# Antibody mutations against a Myxococcales heavy-metal-associated domain

The starting design was an antibody Fv whose heavy and light chain loops lay across helices and neighbouring loops of its target, a heavy-metal-associated domain-containing protein from a Myxococcales bacterium. Every structure and outcome here reflects how a prediction model saw the interface, and none was measured in a lab.

Target: MPTIVLNIEGMTCGGCVKAVQNVLGRLEGAEVVEVSVGRAVLRFGSAWGGDSSPAVAAIAKAGFTARVAEPAGDATR

Starting design: VH: EVQLVESGGGLVQPGGSLRLSCAASGFTYEFYFDHWVRQAPGKGLEWVAATNGNVDFTTYADSVKGRFTISADTSKNTAYLQMNSLRAEDTAVYYCARAPIPSESAMEYWGQGTLVTVSS VL: DIQMTQSPSSLSASVGDRVTITCRASQSISNMLAWYQQKPGKAPKLLIYSADKLQSGVPSRFSGSRSGTDFTLTISSLQPEDFATYYCQQDGDDPTFGQGTKVEIK

Here is the predicted structure of the unmutated complex.
Amino acid sequence: MPTIVLNIEGMTCGGCVKAVQNVLGRLEGAEVVEVSVGRAVLRFGSAWGGDSSPAVAAIAKAGFTARVAEPAGDATR
Amino acid sequence: EVQLVESGGGLVQPGGSLRLSCAASGFTYEFYFDHWVRQAPGKGLEWVAATNGNVDFTTYADSVKGRFTISADTSKNTAYLQMNSLRAEDTAVYYCARAPIPSESAMEYWGQGTLVTVSS
Amino acid sequence: DIQMTQSPSSLSASVGDRVTITCRASQSISNMLAWYQQKPGKAPKLLIYSADKLQSGVPSRFSGSRSGTDFTLTISSLQPEDFATYYCQQDGDDPTFGQGTKVEIK
Repeated sequence: MPTIVLNIEGMTCGGCVKAVQNVLGRLEGAEVVEVSVGRAVLRFGSAWGGDSSPAVAAIAKAGFTARVAEPAGDATR
Repeated sequence: EVQLVESGGGLVQPGGSLRLSCAASGFTYEFYFDHWVRQAPGKGLEWVAATNGNVDFTTYADSVKGRFTISADTSKNTAYLQMNSLRAEDTAVYYCARAPIPSESAMEYWGQGTLVTVSS
Repeated sequence: DIQMTQSPSSLSASVGDRVTITCRASQSISNMLAWYQQKPGKAPKLLIYSADKLQSGVPSRFSGSRSGTDFTLTISSLQPEDFATYYCQQDGDDPTFGQGTKVEIK
């Protein structure tokens, strides 16, 4: 299943992490693999076209800015 | 001028309910967390609850979970704390505080506090 | 729940003294720690955020530092208006406060 890594600006606290986990957990067809300060990893079901726009929009509604980085599991820095 | 004003405190019997309000004015931030923090007489600060009203996110201290509900009406720039099943240990001055987003996330703005007394 | 162990619980000092107050977090919180000053009958006032960043309008005699999970607030030369209670607050998870340090006139 494809995974997407999001870099998230404006997260500086544990409450920010919980808020992002919450809004991403509401998305249909995606599994939240990880949320940490500045970063989220999502796994999408096979029926999802790989579109990160719903996740970016959900994070924006909470007051943070997300951008797609690169697929999860990349061992590079 | 930026201001947070709490209201709704008072004397209530154990098992009773109160609703606190935190009216915000003068803020230009679109995004923030609102917090409730309490202080029992002669004691330290205790965080109670927080909300991001734009996404209806809430989180609670274990000591109040199930009894208190934080909410916000972003159109009125007001946060609320509904306190049910009140106990003597809930007696405190209740402050609201606001942490702007993005970023540094400290409770930068504080209201004056409102006193809640839970006594028989 | 992340516990903050603040020490000392009180101290006596004279004007001009260097004062240090410490907080230890029960687990890693990165730099997500703030310091507040509170005077009797008043709301807390933010002094330091992100462990070592001075809030706007706060005198430069206040500073913060971090070593791992140990955090220190320093007042380099105590002034009469600095007699107050100080709290640390972690923000690595849901906020929790240290128990406070009362700074009194010797």

Residues are numbered sequentially along each chain, not by an antibody scheme.

Heavy F33 and F57 rested on the target helix around A19, while heavy F31, N52, V55 and I101 gathered around target K61 to F64, where another helix ended in a loop. Light M32 and D91 met the target near C13, and light D93 and D94 formed salt bridges with target K18. This design was the first reference, the running best on which each mutant was built and against which it was judged.

## Heavy I101V

Heavy I101, in CDR-H3, lay against target G63 and F64. With valine there, the mutant ranked lower. Valine reached the same residues, but with one carbon fewer it probably filled the space less well.

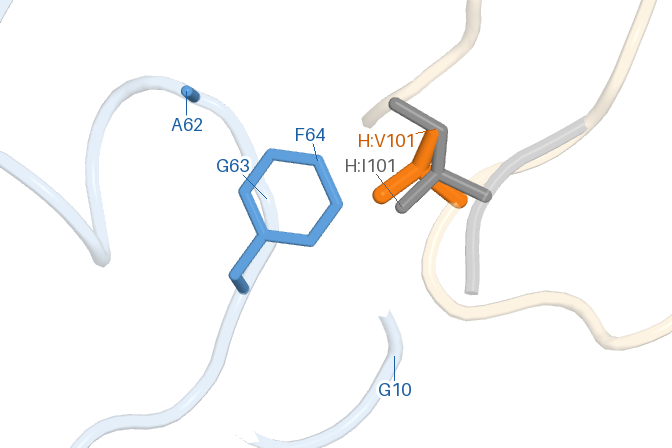
Heavy I101V near target G63 and F64, with the old side chain gray, the new one orange and target residues blue. Only one of the repeated predictions is pictured each time, with dashes for its possible hydrogen bonds; only those that persist from model to model count as bonds in the text.

## Heavy I101F

The same isoleucine over target G63 and F64 became phenylalanine, and computed binding went down. The ring kept those contacts, but heavy S103 lost its backbone hydrogen bond to target T12, suggesting that the extra bulk shifted the loop.

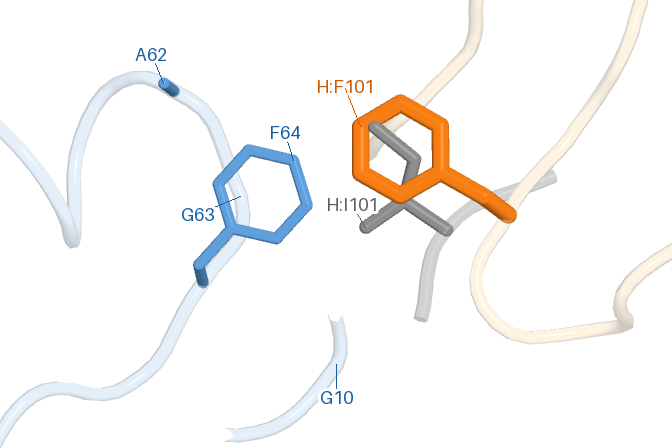
Heavy I101F near target G10, A62, G63 and F64.

## Heavy V55W and light D94W

Tryptophan replaced both light D94, the CDR-L3 partner of target K18, and heavy V55 in CDR-H2, which touched target V23, K61 and A62 and hydrogen-bonded through its backbone to target R26. The pair was predicted to be strongly deleterious. The antibody could not be placed reliably, so crowding and a lost salt bridge were only possible explanations.

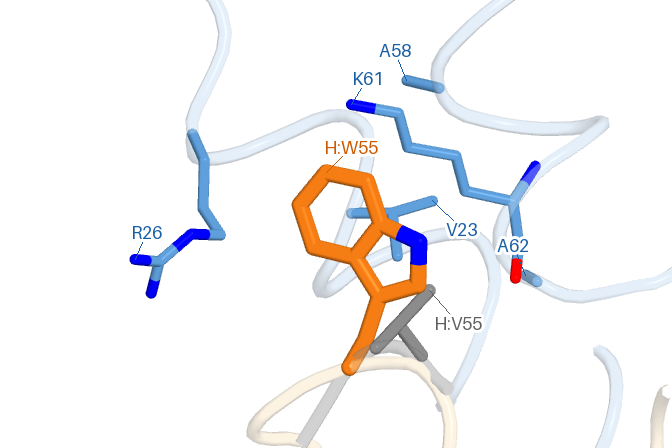
Heavy V55W among target V23, R26, K61 and A62.

## Heavy N52D and light M32F

Heavy N52 in CDR-H2 hydrogen-bonded to the backbone of target A62, and light M32 in CDR-L1 leaned on target T12, C13 and V37. The mutant ranked worse. Phenylalanine kept methionine's contacts, whereas aspartate only grazed target A62. Aspartate lacks asparagine's hydrogen-bond donor, a plausible cause, though neither mutation was tried alone.

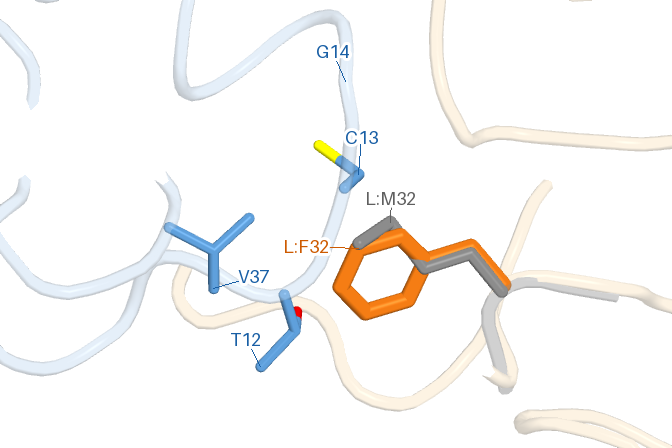
Light M32F beside target T12, C13, G14 and V37.

## Light D93G

This CDR-L3 mutation removed a side chain that formed a salt bridge with target K18. It was predicted to be neutral, and the starting design remained the reference. Glycine merely brushed target G14 and G15; perhaps light D94 was partner enough for the lysine.

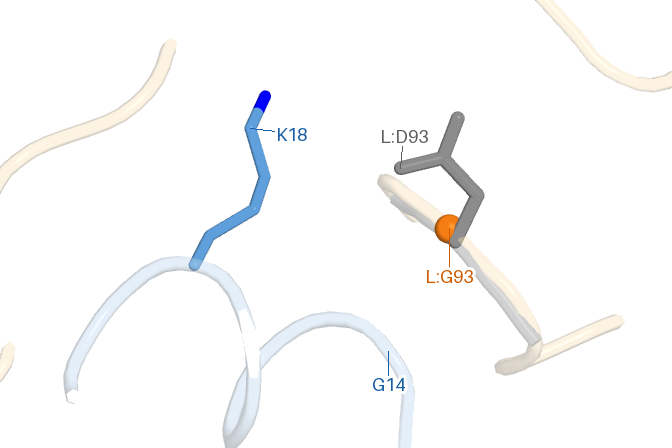
Light D93G near target G14 and K18.

## Heavy T59Q and light D91N

Heavy T59 in CDR-H2 just reached target K18. Light D91 in CDR-L3 sat against target C13 and shared a backbone-to-backbone hydrogen bond with target G14. Computed binding went up, and both mutations entered the reference.

Asparagine preserved aspartate's contacts, and glutamine skimmed target G15 and K18. Heavy F33 lost contact with target G15, and heavy S103 lost its hydrogen bond to target T12. These contacts did not explain the gain. Removing a charge beside target C13 may have helped, but either mutation could have been responsible.

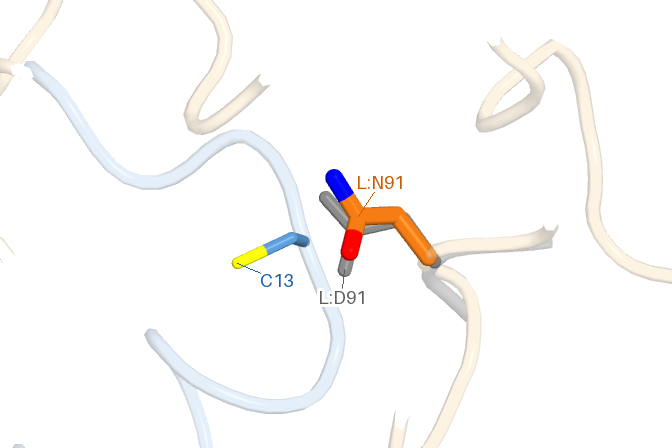
Light D91N beside target C13.

## Heavy F31Q

In the new reference, heavy F31 in CDR-H1 covered target K61, A62 and G63. The glutamine mutant ranked far lower. Only the contact with target G63 remained, and a flexible polar side chain was probably a poor substitute for a broad ring over this helix end.

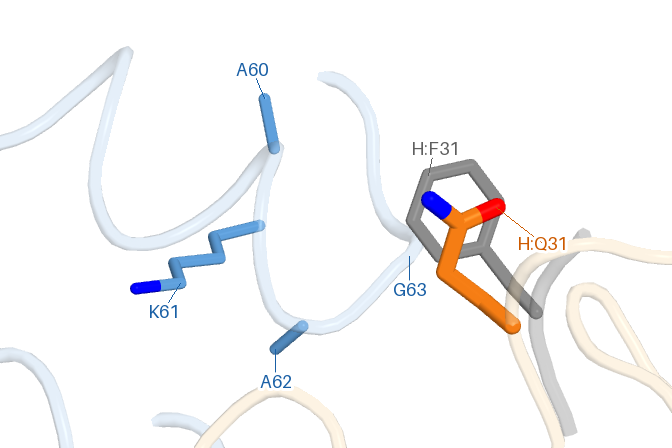
Heavy F31Q beside target A60, K61, A62 and G63.

## Heavy I101V and light D94P

Valine again replaced the isoleucine on target G63 and F64, while proline replaced an aspartate paired with target K18. Computed binding went down sharply, and no dependable pose emerged. Valine alone had cost less in the starting design, so proline probably added to the damage, by removing the salt bridge or constraining CDR-L3.

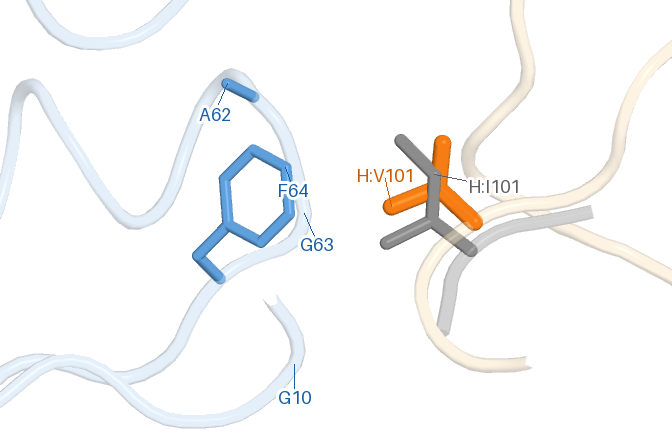
Heavy I101V with target G10, A62, G63 and F64.

## Heavy F31I and light D94Y

Heavy F31 spanned target K61 to G63, and light D94 paired with target K18. Mutating both was predicted to be harmful. Isoleucine held target A62 and G63 but not K61, and tyrosine hardly reached target K18. Heavy F33 regained target G15, and heavy N54 gained a hydrogen bond to the backbone of target K61. These gains apparently did not offset losing the phenylalanine, the salt bridge or both.

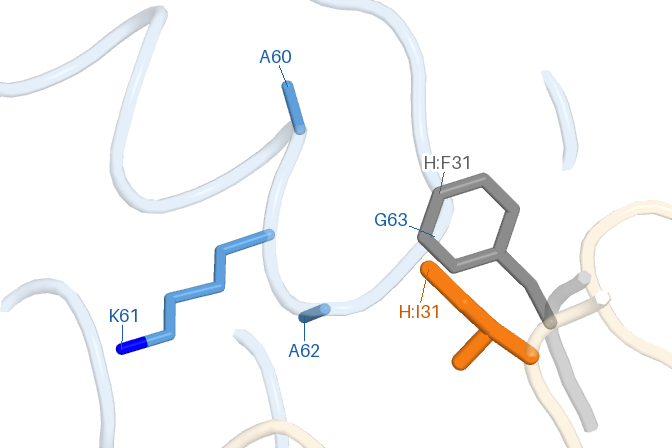
Heavy F31I next to target A60, K61, A62 and G63.

## Heavy F57L

Heavy F57 in CDR-H2 lay along a target helix at K18, A19 and N22. With leucine, the design ranked far worse. Leucine fell short of target N22, heavy F33 traded target A19 for G15, and heavy N52 lost its hydrogen bond to target A62. The ring therefore seemed both to cover the helix and to keep its neighbours seated.

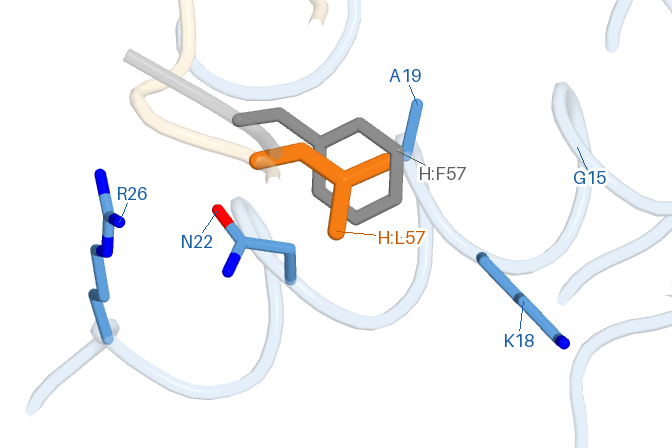
Heavy F57L facing target K18, A19 and N22.

## Heavy F57Y and light G92K

The ring on target K18, A19 and N22 gained a hydroxyl, and light G92 in CDR-L3, in faint contact with target G14, became lysine. This mutant ranked lower. Tyrosine kept the ring's contacts, the lysine's backbone hydrogen-bonded to that of target G14, and heavy F33 regained target G15. The contacts left the decline unexplained; burying a hydroxyl or adding positive charge near target K18 may have been costly.

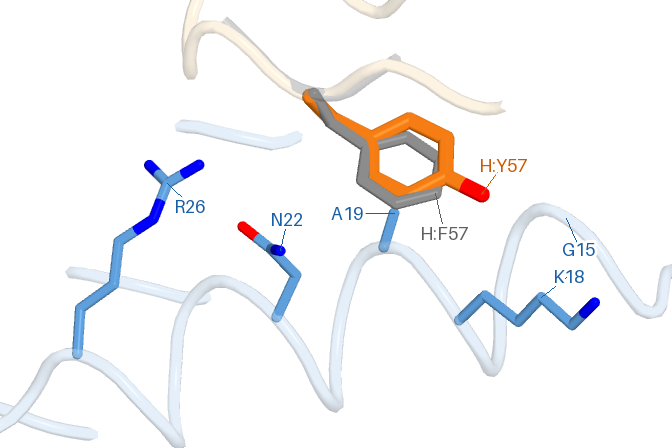
Heavy F57Y facing target K18, A19 and N22.

## Heavy I101T and heavy S105L

Within CDR-H3, heavy I101 rested on target G63 and F64, while heavy S105 hydrogen-bonded to target T12 and touched C13. The mutations were predicted to be very harmful, leaving the antibody's placement uncertain. Threonine may have been too small and polar for its patch, or leucine too bulky for serine's place.

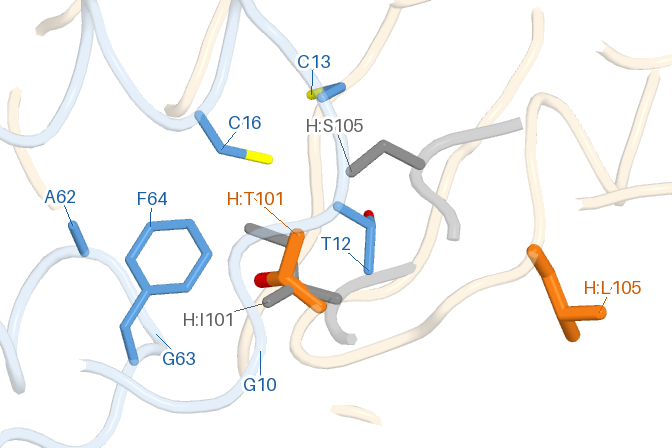
Heavy I101T and S105L with target T12, C13, G63 and F64.

## Heavy P102L

Heavy P102 in CDR-H3 sat against target G10. The leucine mutant ranked higher and became the reference. Leucine made no consistent target contact, although heavy F33 regained target G15. The benefit was probably indirect, perhaps because a loop freed of proline's rigid ring could settle better.

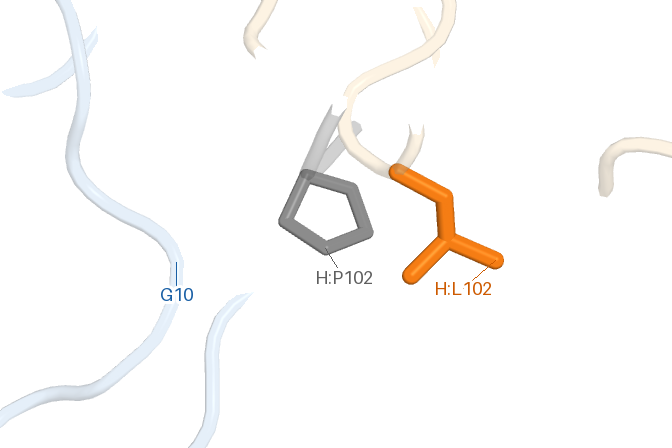
Heavy P102L near target G10.

## Heavy I101V and heavy S105L

In this reference, heavy I101 still met target G63 and F64, and heavy S105 touched target C13. Computed binding went down steeply when both were mutated, and the model found no trustworthy arrangement. The drop exceeded that of valine alone in the starting design, hinting that leucine crowded the target loop around C13.

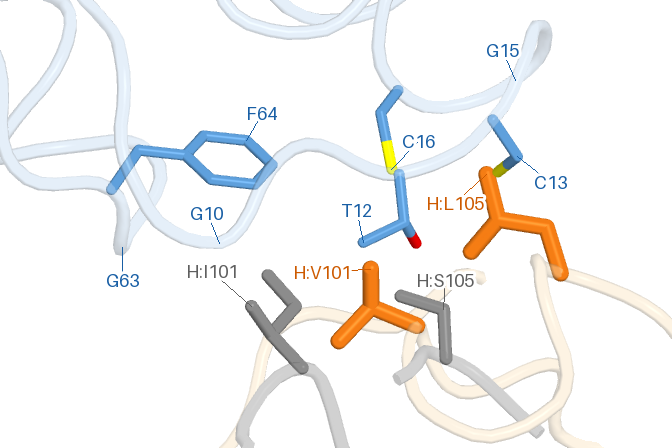
Heavy I101V and S105L with target T12, C13, G63 and F64.

## Heavy S105E and light D94N

Glutamate replaced the serine against target C13, and asparagine replaced an aspartate bridging to target K18. The mutant ranked far worse, with a pose too uncertain to read. A larger, charged residue beside target C13, the lost salt bridge, or both could have been the cause.

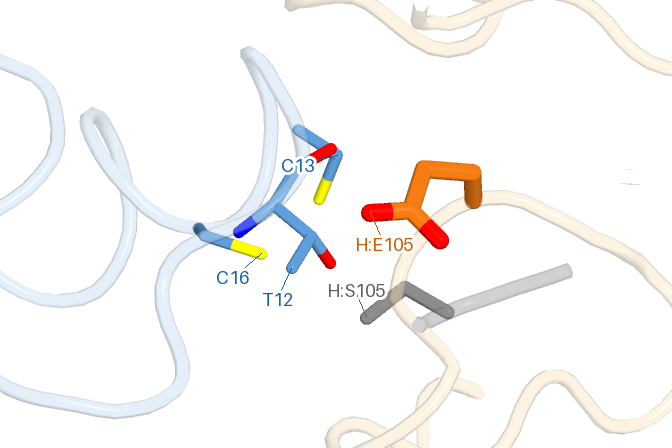
Heavy S105E, laid onto the reference's pose, near target T12, C13 and C16.

## The final design

The best design carried heavy T59Q, heavy P102L and light D91N. It ranked better than the start, and its interface was predicted with confidence.

Final design: VH: EVQLVESGGGLVQPGGSLRLSCAASGFTYEFYFDHWVRQAPGKGLEWVAATNGNVDFTQYADSVKGRFTISADTSKNTAYLQMNSLRAEDTAVYYCARAPILSESAMEYWGQGTLVTVSS VL: DIQMTQSPSSLSASVGDRVTITCRASQSISNMLAWYQQKPGKAPKLLIYSADKLQSGVPSRFSGSRSGTDFTLTISSLQPEDFATYYCQQNGDDPTFGQGTKVEIK

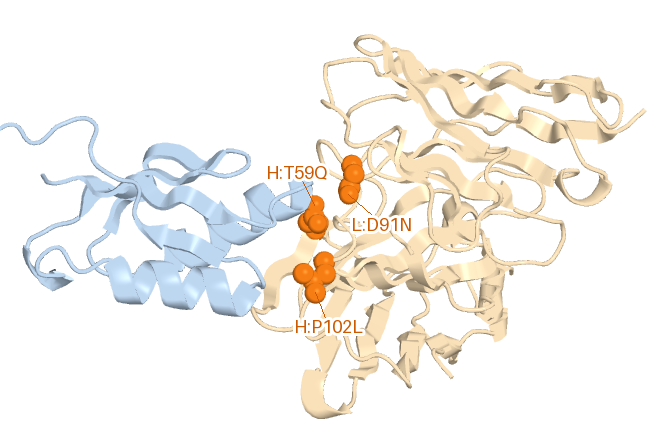
The final complex, with the target pale blue, the antibody pale orange and side chains that differ from the start as orange spheres.

## What this target wants from a binder

The predictions favored well-fitted hydrophobic side chains on the heavy chain: phenylalanine at 31 over target A62 and G63, phenylalanine at 57 along target K18, A19 and N22, and isoleucine at 101 against target G63 and F64. Single mutations supported each choice, and at heavy 101 both a smaller and a larger residue ranked lower.

Less certainly, since the evidence came from paired mutations, they favored a hydrogen-bond donor at heavy 52, compact valine at heavy 55, small serine at heavy 105 and aspartate at light 94 facing target K18. The charge at light 93 appeared dispensable. Leucine was preferred to proline at heavy 102, and heavy Q59 with light N91 was preferred as a pair.

The modelled outcomes argued against shrinking the rings at heavy 31 and 57, making the hydrophobic contacts polar and, more tentatively, adding bulk at heavy 105 or giving up the light D94 salt bridge.